# Antibody side chains at the surface of Enhancer of rudimentary homolog

The target is Enhancer of rudimentary homolog from Tieghemiomyces parasiticus: MGNHTILLVQPKDSSTRTYYDFANVSLMCEAITAMYERRLKKLNPRSEHINYHIDDLRKFIDNFSDISALVFNAQTVSYLPHDREWIKNSIYNHLKRLAQK

The starting binder is an antibody Fv: VH: EVQLVESGGSVVQPGRALRLSCAASGITLGDFGMYWVRQAPGKGLEWLGVIYGGSGSIYYADSVKGRFTISRDNSKNTLYLQMNSLRIEDTAVYYCAKSPSGRRLNFGGMEVWGQGTTVTVSS VL: QSVLTQPRSVSGSPGQSVTISCTGTSSDGVRLDFVSWYQQHPGKAPKFMIYDVSKRASGVPDRFSGSKSGNTASLIISGLQAEDEADYYCSSVTISGKTVFGGGTQLTVL

Predicted complex (target, then binder):
């Protein structure tokens, strides 16, 4: 059982507010990465390879009007809030772990 | 076979402009991070900048920011380096290079290099 | 000053091992998680040798290896051969998307 994670996003104006839930932080990181990669595929539909720098993904996240996460902490029996900088770092560590396998 | 061929290097006077080209074959240039790197005579490698294939983002070294411009023409499979306000210290061999294949996130790396084109800035 | 510091030169005899170090500064946000290494013979373009700290590029002999400890990456060349005499550069990427090279190390094989 991982730490249940709720992703709160507002990509543009308030009408775009939504949330997603995940069994753990790693699944949230992969979902955000997948959002970005789908956008890249739309922009470059004939491209066989997706190539980007971590700073490009960080800028994608910065373009959300609002983004945050709530992560269950079993020690405090509560959800702890995390800001966009924590999300960026979590995604970097997630992608680093995948690349180093 | 992937090949990168630089061209456009010449002897120019300080203050002038020059455009270098890097023609790619065996790949679709727009899929990769494409780099410019230079090497002054007897000196080490100096990264100048990169354009990322997926995102299209461009990053420059501080030493050339504002003077050099990286661009590409995907229809011609060609990378460009526009160099303005050239200085004597810009004298170097200029290389283009390509990021590694098979990775979504570019963590760096210059897998394939061209042979270089020489720029000499002198009065 | 280079953000990545390498020794100016190292030397070894055929059959020996040498280590070339590459030390970053934390003040510039240089990440050593994905260091790459390049070999350059005189008059030639650099050759991609090691990436992601320890992965060998295609066609690179296993006597070349890479590692990292703390803020120092290392290129280890075992079983030195005459053709290993060259300049070696480390490279990494900052968190802002910029690439840096080390100053280069001249390897002499005696």
């Amino acid at each position: 059982m991982g730490n249940h994670t709720i992703l709160l996003v507002q990509p543009k104006d308030s009408s775009t507010r939504t949330y997603y839930d995940f069994a753990n932080v790693s699944l949230m990181c992969e979902a955000i990465t997948a959002m970005y990669e789908r956008r890249l595929k739309k922009l470059n539909p004939r491209s066989e390879h997706i190539n980007y720098h971590i700073d490009d993904l960080r800028k994608f996240i910065d373009n959300f009007s609002d983004i945050s996460a709530l992560v269950f902490n079993a020690q405090t029996v509560s959800y702890l809030p995390h800001d966009r900088e924590w999300i960026k770092n979590s995604i970097y560590n997630h992608l680093k772990r995948l690349a180093q396998k | 076979e992937v090949q990168l061929v630089e061209s456009g290097g010449s002897v120019v006077q300080p203050g002038r402009a020059l455009r270098l080209s890097c023609a790619a074959s065996g790949i679709t240039l727009g899929d990769f991070g494409m780099y410019w790197v230079r090497q002054a005579p007897g000196k080490g490698l100096e990264w100048l900048g990169v354009i990322y294939g997926g995102s299209g983002s461009i990053y420059y070294a501080d030493s050339v920011k504002g003077r050099f411009t990286i661009s590409r023409d995907n229809s011609k499979n060609t990378l460009y380096l526009q160099m303005n306000s050239l200085r004597i210290e810009d004298t170097a061999v200029y290389y283009c290079a390509k990021s590694p294949s098979g990775r979504r996130l570019n963590f760096g790396g210059m897998e394939v290099w061209g042979q270089g084109t020489t720029v000499t800035v002198s009065s | 000053q280079s953000v990545l510091t390498q020794p100016r030169s190292v030397s070894g005899s055929p059959g020996q091992s040498v280590t070339i170090s590459c030390t970053g500064t934390s003040s510039d946000g240089v990440r050593l998680d994905f260091v790459s290494w390049y070999q350059q013979h005189p008059g030639k373009a650099p050759k991609f040798m090691i990436y992601d700290v320890s992965k060998r590029a295609s066609g690179v002999p296993d006597r070349f290896s890479g590692s990292k400890s703390g803020n120092t990456a290392s290129l280890i060349i075992s079983g030195l051969q005459a053709e290993d005499e060259a300049d070696y550069y480390c490279s990494s990427v900052t968190i802002s998307g910029k690439t840096v090279f080390g100053g280069g190390t001249q390897l002499t094989v005696l």

The site combines a target loop, including S47 and I50 to H53, with helical residues such as E37, I54, D56, Y92, L95 and K96. VH covers the loop and its surroundings, while VL meets the helix bearing Y92 and K96.

All structures and binding outcomes here come from computation, not measurement. Numbering is sequential along each chain, and binder residues are marked VH or VL. The starting Fv is the first lead.

## VH Y52I and VH L105I

Problem: What happens with isoleucine at these CDR-H2 and CDR-H3 positions?

Solution: The variant ranks level with the current lead and is set aside. VH I52 lies against target Y52 and H53, as the tyrosine does. VH I105 keeps target Y52 and L95 but loses H53 and I54. Both sites appear to tolerate a branched hydrophobic side chain.

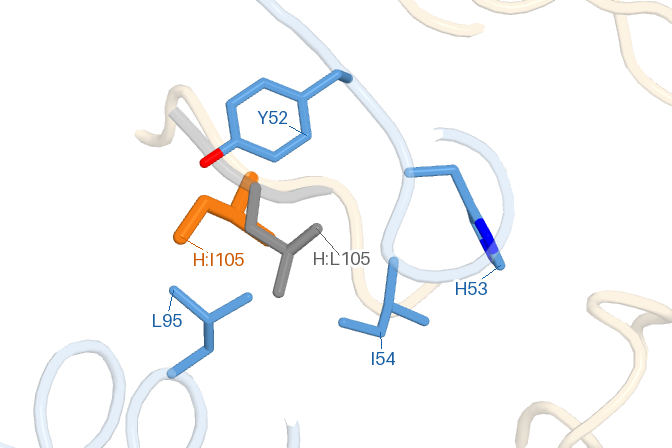
VH L105I beside target Y52, H53, I54 and L95, with the old side chain gray, the new one orange and target residues blue. Each close-up shows one of several predicted models, with close polar atoms joined by dashes; the description keeps to bonds found in a majority of the models.

## VH G33W

Problem: How does tryptophan compare with glycine in CDR-H1?

Solution: It underperforms in silico and is dropped. The glycine backbone hydrogen-bonds to target N51, whereas the variant cannot be placed reliably. An indole ring may be too bulky so close to the target loop.

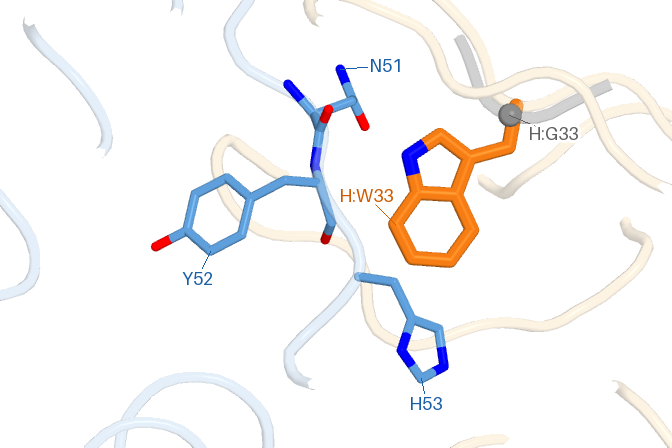
VH G33W near target N51, Y52 and H53.

## VL D33S

Problem: What follows when this CDR-L1 aspartate becomes serine?

Solution: The variant is predicted to bind worse, so the aspartate stays. VL D33 forms a salt bridge with target K96 and a hydrogen bond with Y92. With serine the binding arrangement is uncertain, plausibly because a short, neutral side chain cannot replace that charge pairing.

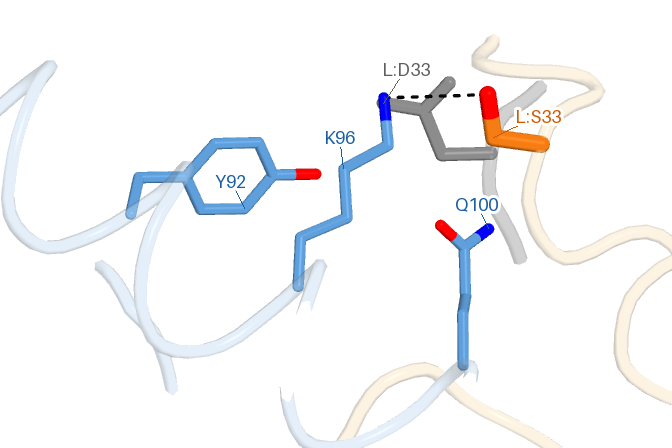
VL D33S near target Y92, K96 and Q100.

## VH R104K and VH N106D

Problem: How does CDR-H3 fare with lysine and aspartate here?

Solution: This pair ranks better and becomes the current lead. The arginine forms salt bridges with target E30 and E37; lysine keeps the E37 bridge and adds packing against I50. VH D106 gives up the asparagine's contacts with target N51. Both positions retain backbone hydrogen bonds to target Y52.

Lysine may suit this spot by offering a charged tip to the acid and a hydrocarbon stem to I50, though neither swap is tested alone.

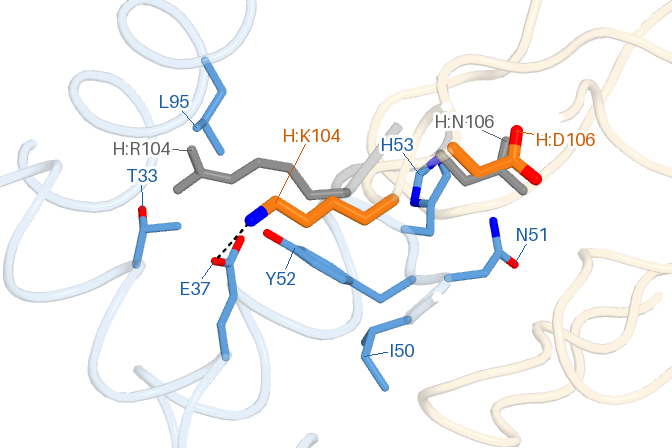
VH R104K and VH N106D among target E37, I50, N51 and Y52.

## VH K104G and VL G97I

Problem: What if CDR-H3 loses a side chain while CDR-L3 gains one?

Solution: Predicted binding is worse, and neither swap is kept. Glycine has nothing to offer target E37 or I50, and isoleucine adds bulk where VL G97 only grazes target H53 and D55. No dependable complex emerges, and either change could be responsible.

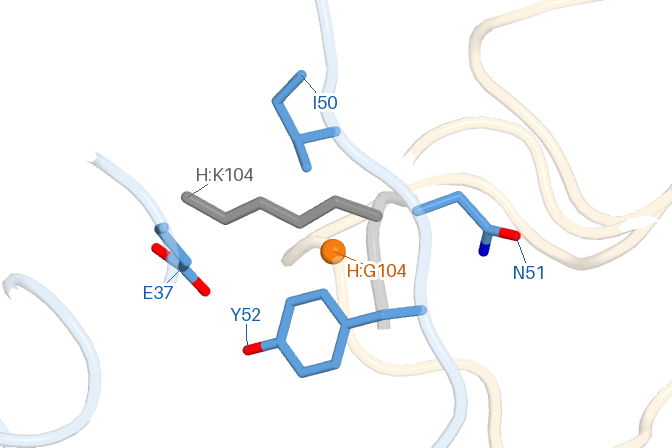
VH K104G near target E37, I50, N51 and Y52.

## VH L105V

Problem: What does shortening this CDR-H3 leucine to valine do?

Solution: Valine outperforms leucine in silico and joins the current lead. Leucine touches target Y52, H53, I54 and L95, while valine here rests against just Y52 and I54. Hydrogen bonds from VH G53 to target N51 and VH Y59 to target D55 also disappear. The contacts do not explain the gain, although a compact side chain might let the loop settle more easily.

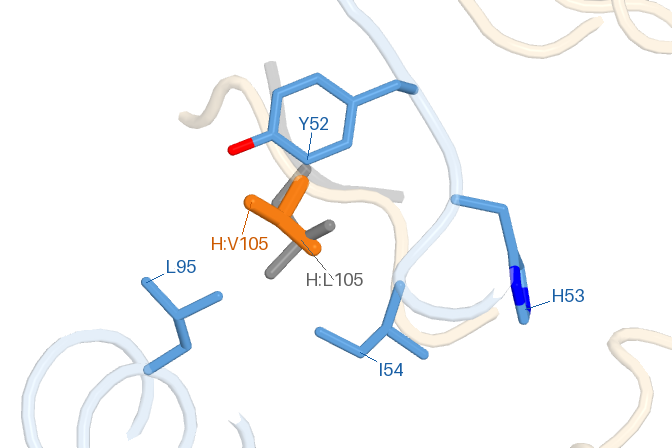
VH L105V beside target Y52, H53, I54 and L95.

## VH G33S and VH G54L

Problem: What comes of replacing these CDR-H1 and CDR-H2 glycines?

Solution: The ranking is essentially unchanged, and the glycines remain. VH S33, like glycine in the current lead, only brushes target N51. VH L54 trades a backbone hydrogen bond to target N44 for packing against N44, S47 and I50, while keeping its backbone link to N51. There seems to be room for both side chains, without a net benefit.

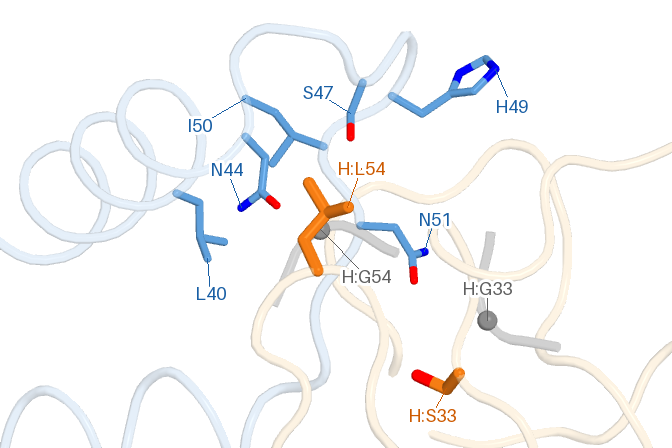
VH G54L and VH G33S near target N44, S47, I50 and N51.

## VL D33S and VL S96M

Problem: How does the CDR-L1 serine fare alongside a CDR-L3 methionine?

Solution: The variant ranks far worse and is discarded. The aspartate that engages target Y92 and K96 is gone, and methionine replaces a serine at the fringe of target D55. The complex cannot be modelled with confidence. VL D33S is unfavorable alone in the starting design, so it probably contributes; the methionine's share is unknown.

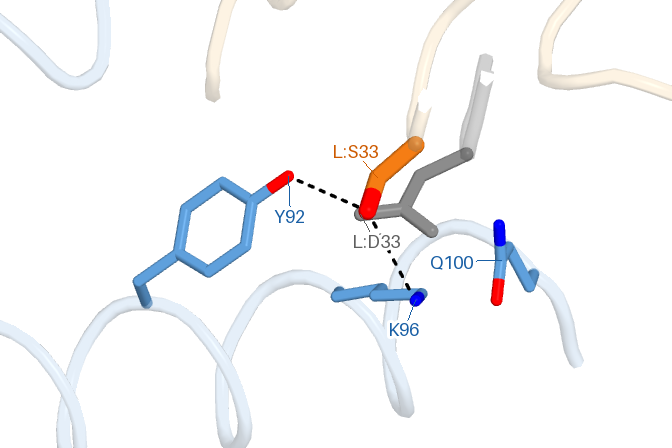
VL D33S beside target Y92, K96 and Q100.

## VH F32L and VH D106W

Problem: What is the effect of leucine in CDR-H1 with tryptophan in CDR-H3?

Solution: The pair underperforms in silico and is not carried forward. VH W106 keeps the aspartate's backbone link to target Y52, adds hydrogen bonds to N51 and I54, and lies against Y52 and H53. Meanwhile VH L32 loses the phenylalanine's backbone hydrogen bond to target N51, and VH Y59 loses its bond to target D56. The tryptophan's added contacts may not offset disturbances elsewhere.

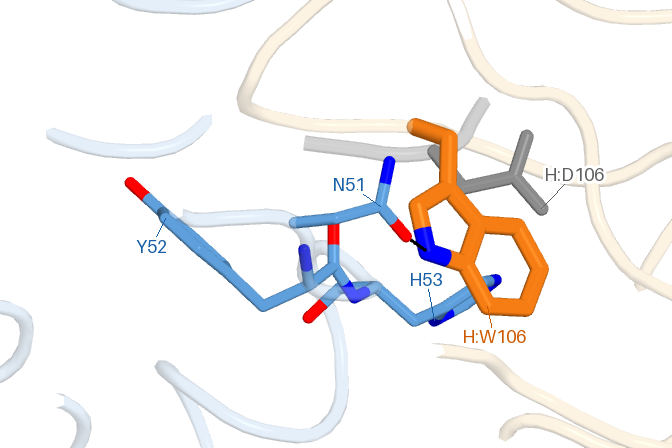
VH D106W beside target N51, Y52 and H53.

## VL D33K and VL T94M

Problem: What happens with a charge reversal in CDR-L1 and methionine in CDR-L3?

Solution: This variant is predicted to bind far worse, and the current lead stands. Lysine puts a positive charge where aspartate pairs with target K96, so repulsion is a likely factor. VL T94 has only marginal contact with target H53. The variant's placement is too uncertain to show what either new residue does.

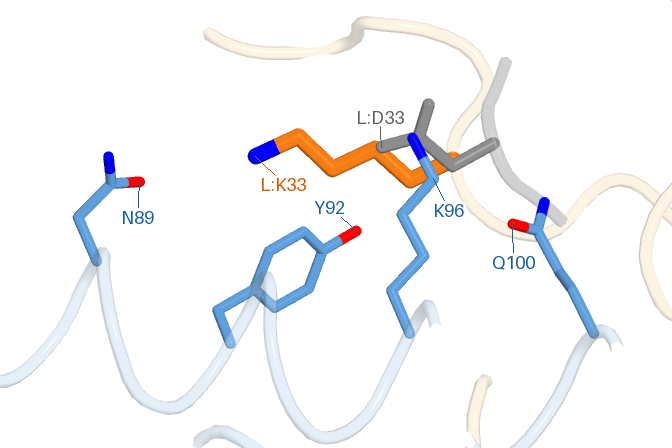
VL D33K near target Y92, K96 and Q100.

## VH F32L and VL D52G

Problem: How does the CDR-H1 leucine fare with glycine in CDR-L2?

Solution: It ranks worse, and both swaps are dropped. VH L32 again loses the backbone hydrogen bond to target N51. VL D52 skims target A99, whereas glycine makes no lasting contact. The aromatic ring at VH 32 may help position CDR-H1, but leucine is never tested alone.

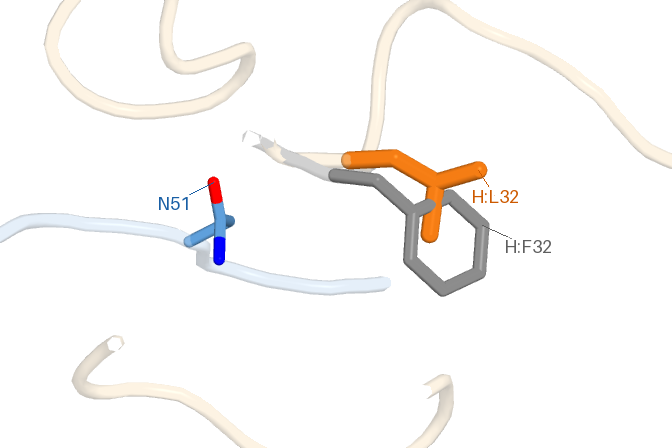
VH F32L next to target N51.

## VH K104L and VH D106S

Problem: What if both of these CDR-H3 residues become neutral?

Solution: The variant underperforms in silico, so the charges stay. VH L104 still touches target E37 but loses the salt bridge and the I50 packing. VH S106 adds contacts with target H53 and I54. Backbone bonds to target Y52 survive at both positions, making the missing charge pair a plausible, though unproven, cause.

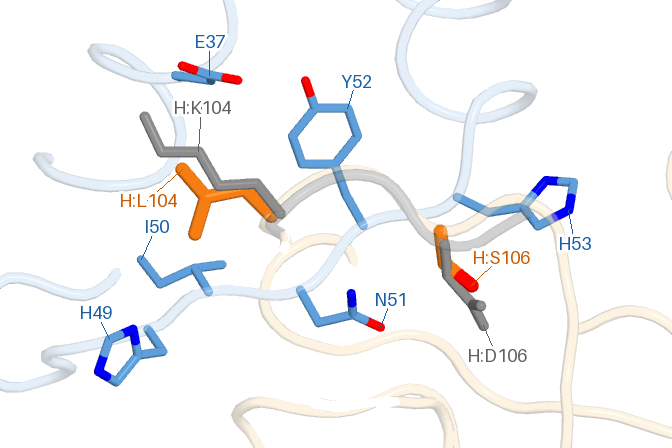
VH K104L and VH D106S among target E37, I50, Y52 and H53.

## VH G53Q and VL T99S

Problem: How do glutamine in CDR-H2 and serine in CDR-L3 perform together?

Solution: They are predicted to bind better, and both enter the current lead. VH G53 sits loosely beside target N44 and N51. Glutamine hydrogen-bonds to S47, which VH D31 releases, and its backbone bonds to target N51. Neither residue at VL 99 holds onto the target. The glutamine's polar reach is a reasonable explanation, but an indirect effect of the serine remains possible.

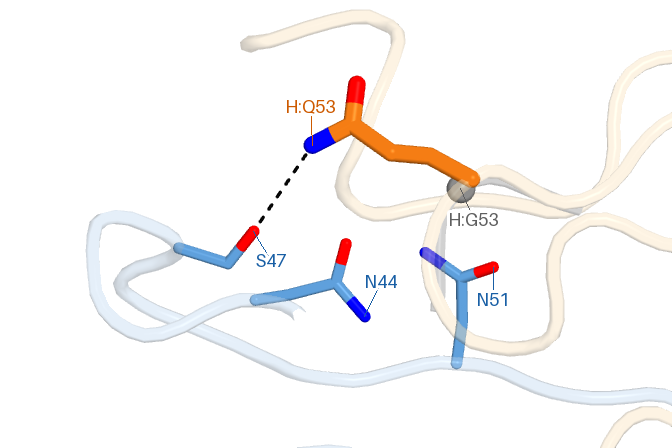
VH G53Q near target N44, S47 and N51.

## VH D31E and VH F32Y

Problem: What do these conservative CDR-H1 swaps change?

Solution: The variant performs comparably in silico and is not adopted. The longer VH E31 adds a hydrogen bond to target H49, while VH Y32, like phenylalanine at this stage, only brushes target N51. VH Y59 loses contacts with target D56, so gains and losses may cancel.

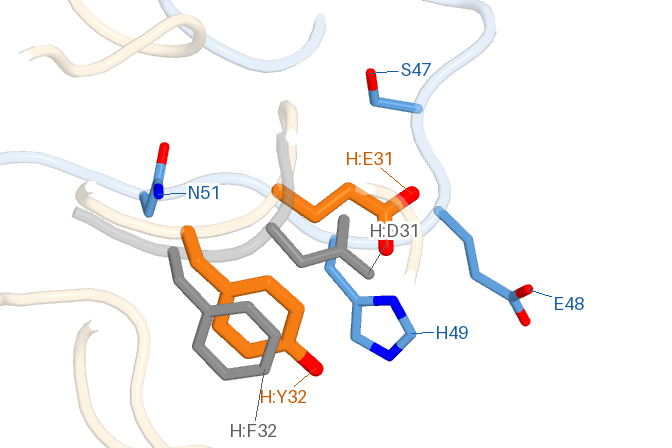
VH D31E and VH F32Y near target S47, H49 and N51.

## VH Y52T and VL V93L

Problem: What results from a smaller CDR-H2 residue and a longer CDR-L3 one?

Solution: The variant ranks better and becomes the current lead. VH Y52 lies against target N51, Y52 and H53; threonine keeps H53 and hydrogen-bonds to D56. VL L93 lightly touches target I54 as well as H53. CDR-H1 also rearranges, with VH D31 regaining target S47. A small hydroxyl side chain seems well matched to the target's acid, though the swaps' effects cannot be separated.

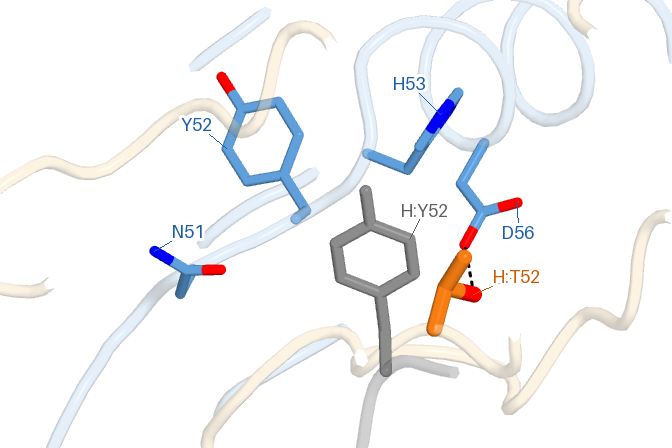
VH Y52T beside target N51, Y52, H53 and D56.

## What the target wants from a binder

The best design carries VH Y52T, G53Q, R104K, L105V and N106D, with VL V93L and T99S. It ranks far better than the start and has a confidently predicted interface.

Its sequence is: VH: EVQLVESGGSVVQPGRALRLSCAASGITLGDFGMYWVRQAPGKGLEWLGVITQGSGSIYYADSVKGRFTISRDNSKNTLYLQMNSLRIEDTAVYYCAKSPSGRKVDFGGMEVWGQGTTVTVSS VL: QSVLTQPRSVSGSPGQSVTISCTGTSSDGVRLDFVSWYQQHPGKAPKFMIYDVSKRASGVPDRFSGSKSGNTASLIISGLQAEDEADYYCSSLTISGKSVFGGGTQLTVL

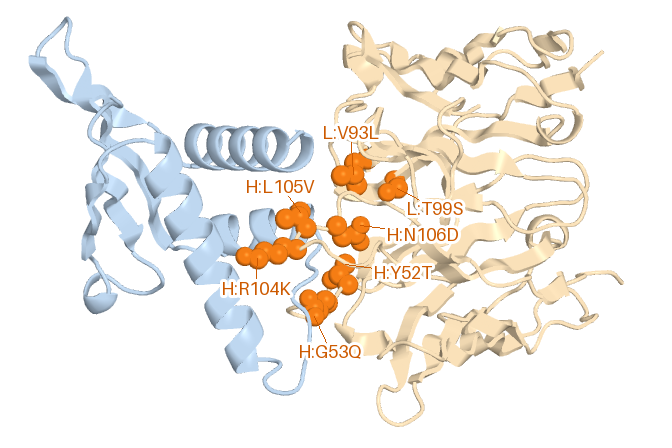
The whole final complex, with the target pale blue, the binder pale orange and side chains that differ from the start as orange spheres.

The predictions favor a CDR-H3 whose backbone pairs with target Y52. Along it, they favor lysine at VH 104 for target E37 and I50, a compact hydrophobic valine at VH 105 for target Y52, I54 and L95, and aspartate at VH 106.

In CDR-H2, the favored design uses polar side chains: glutamine at VH 53 along the target loop, and hydroxyls from VH T52, S57 and Y59 around target D56. An aromatic residue at VH 32 and an acid at VL 33, facing target Y92 and K96, complete the preferred pattern.

The predictions argue against tryptophan at VH 33 and against removing or reversing the charge at VL 33. Less conclusively, since these come from paired swaps, they disfavor a neutral VH 104 and leucine at VH 32. Extra contacts alone do not guarantee better predicted binding.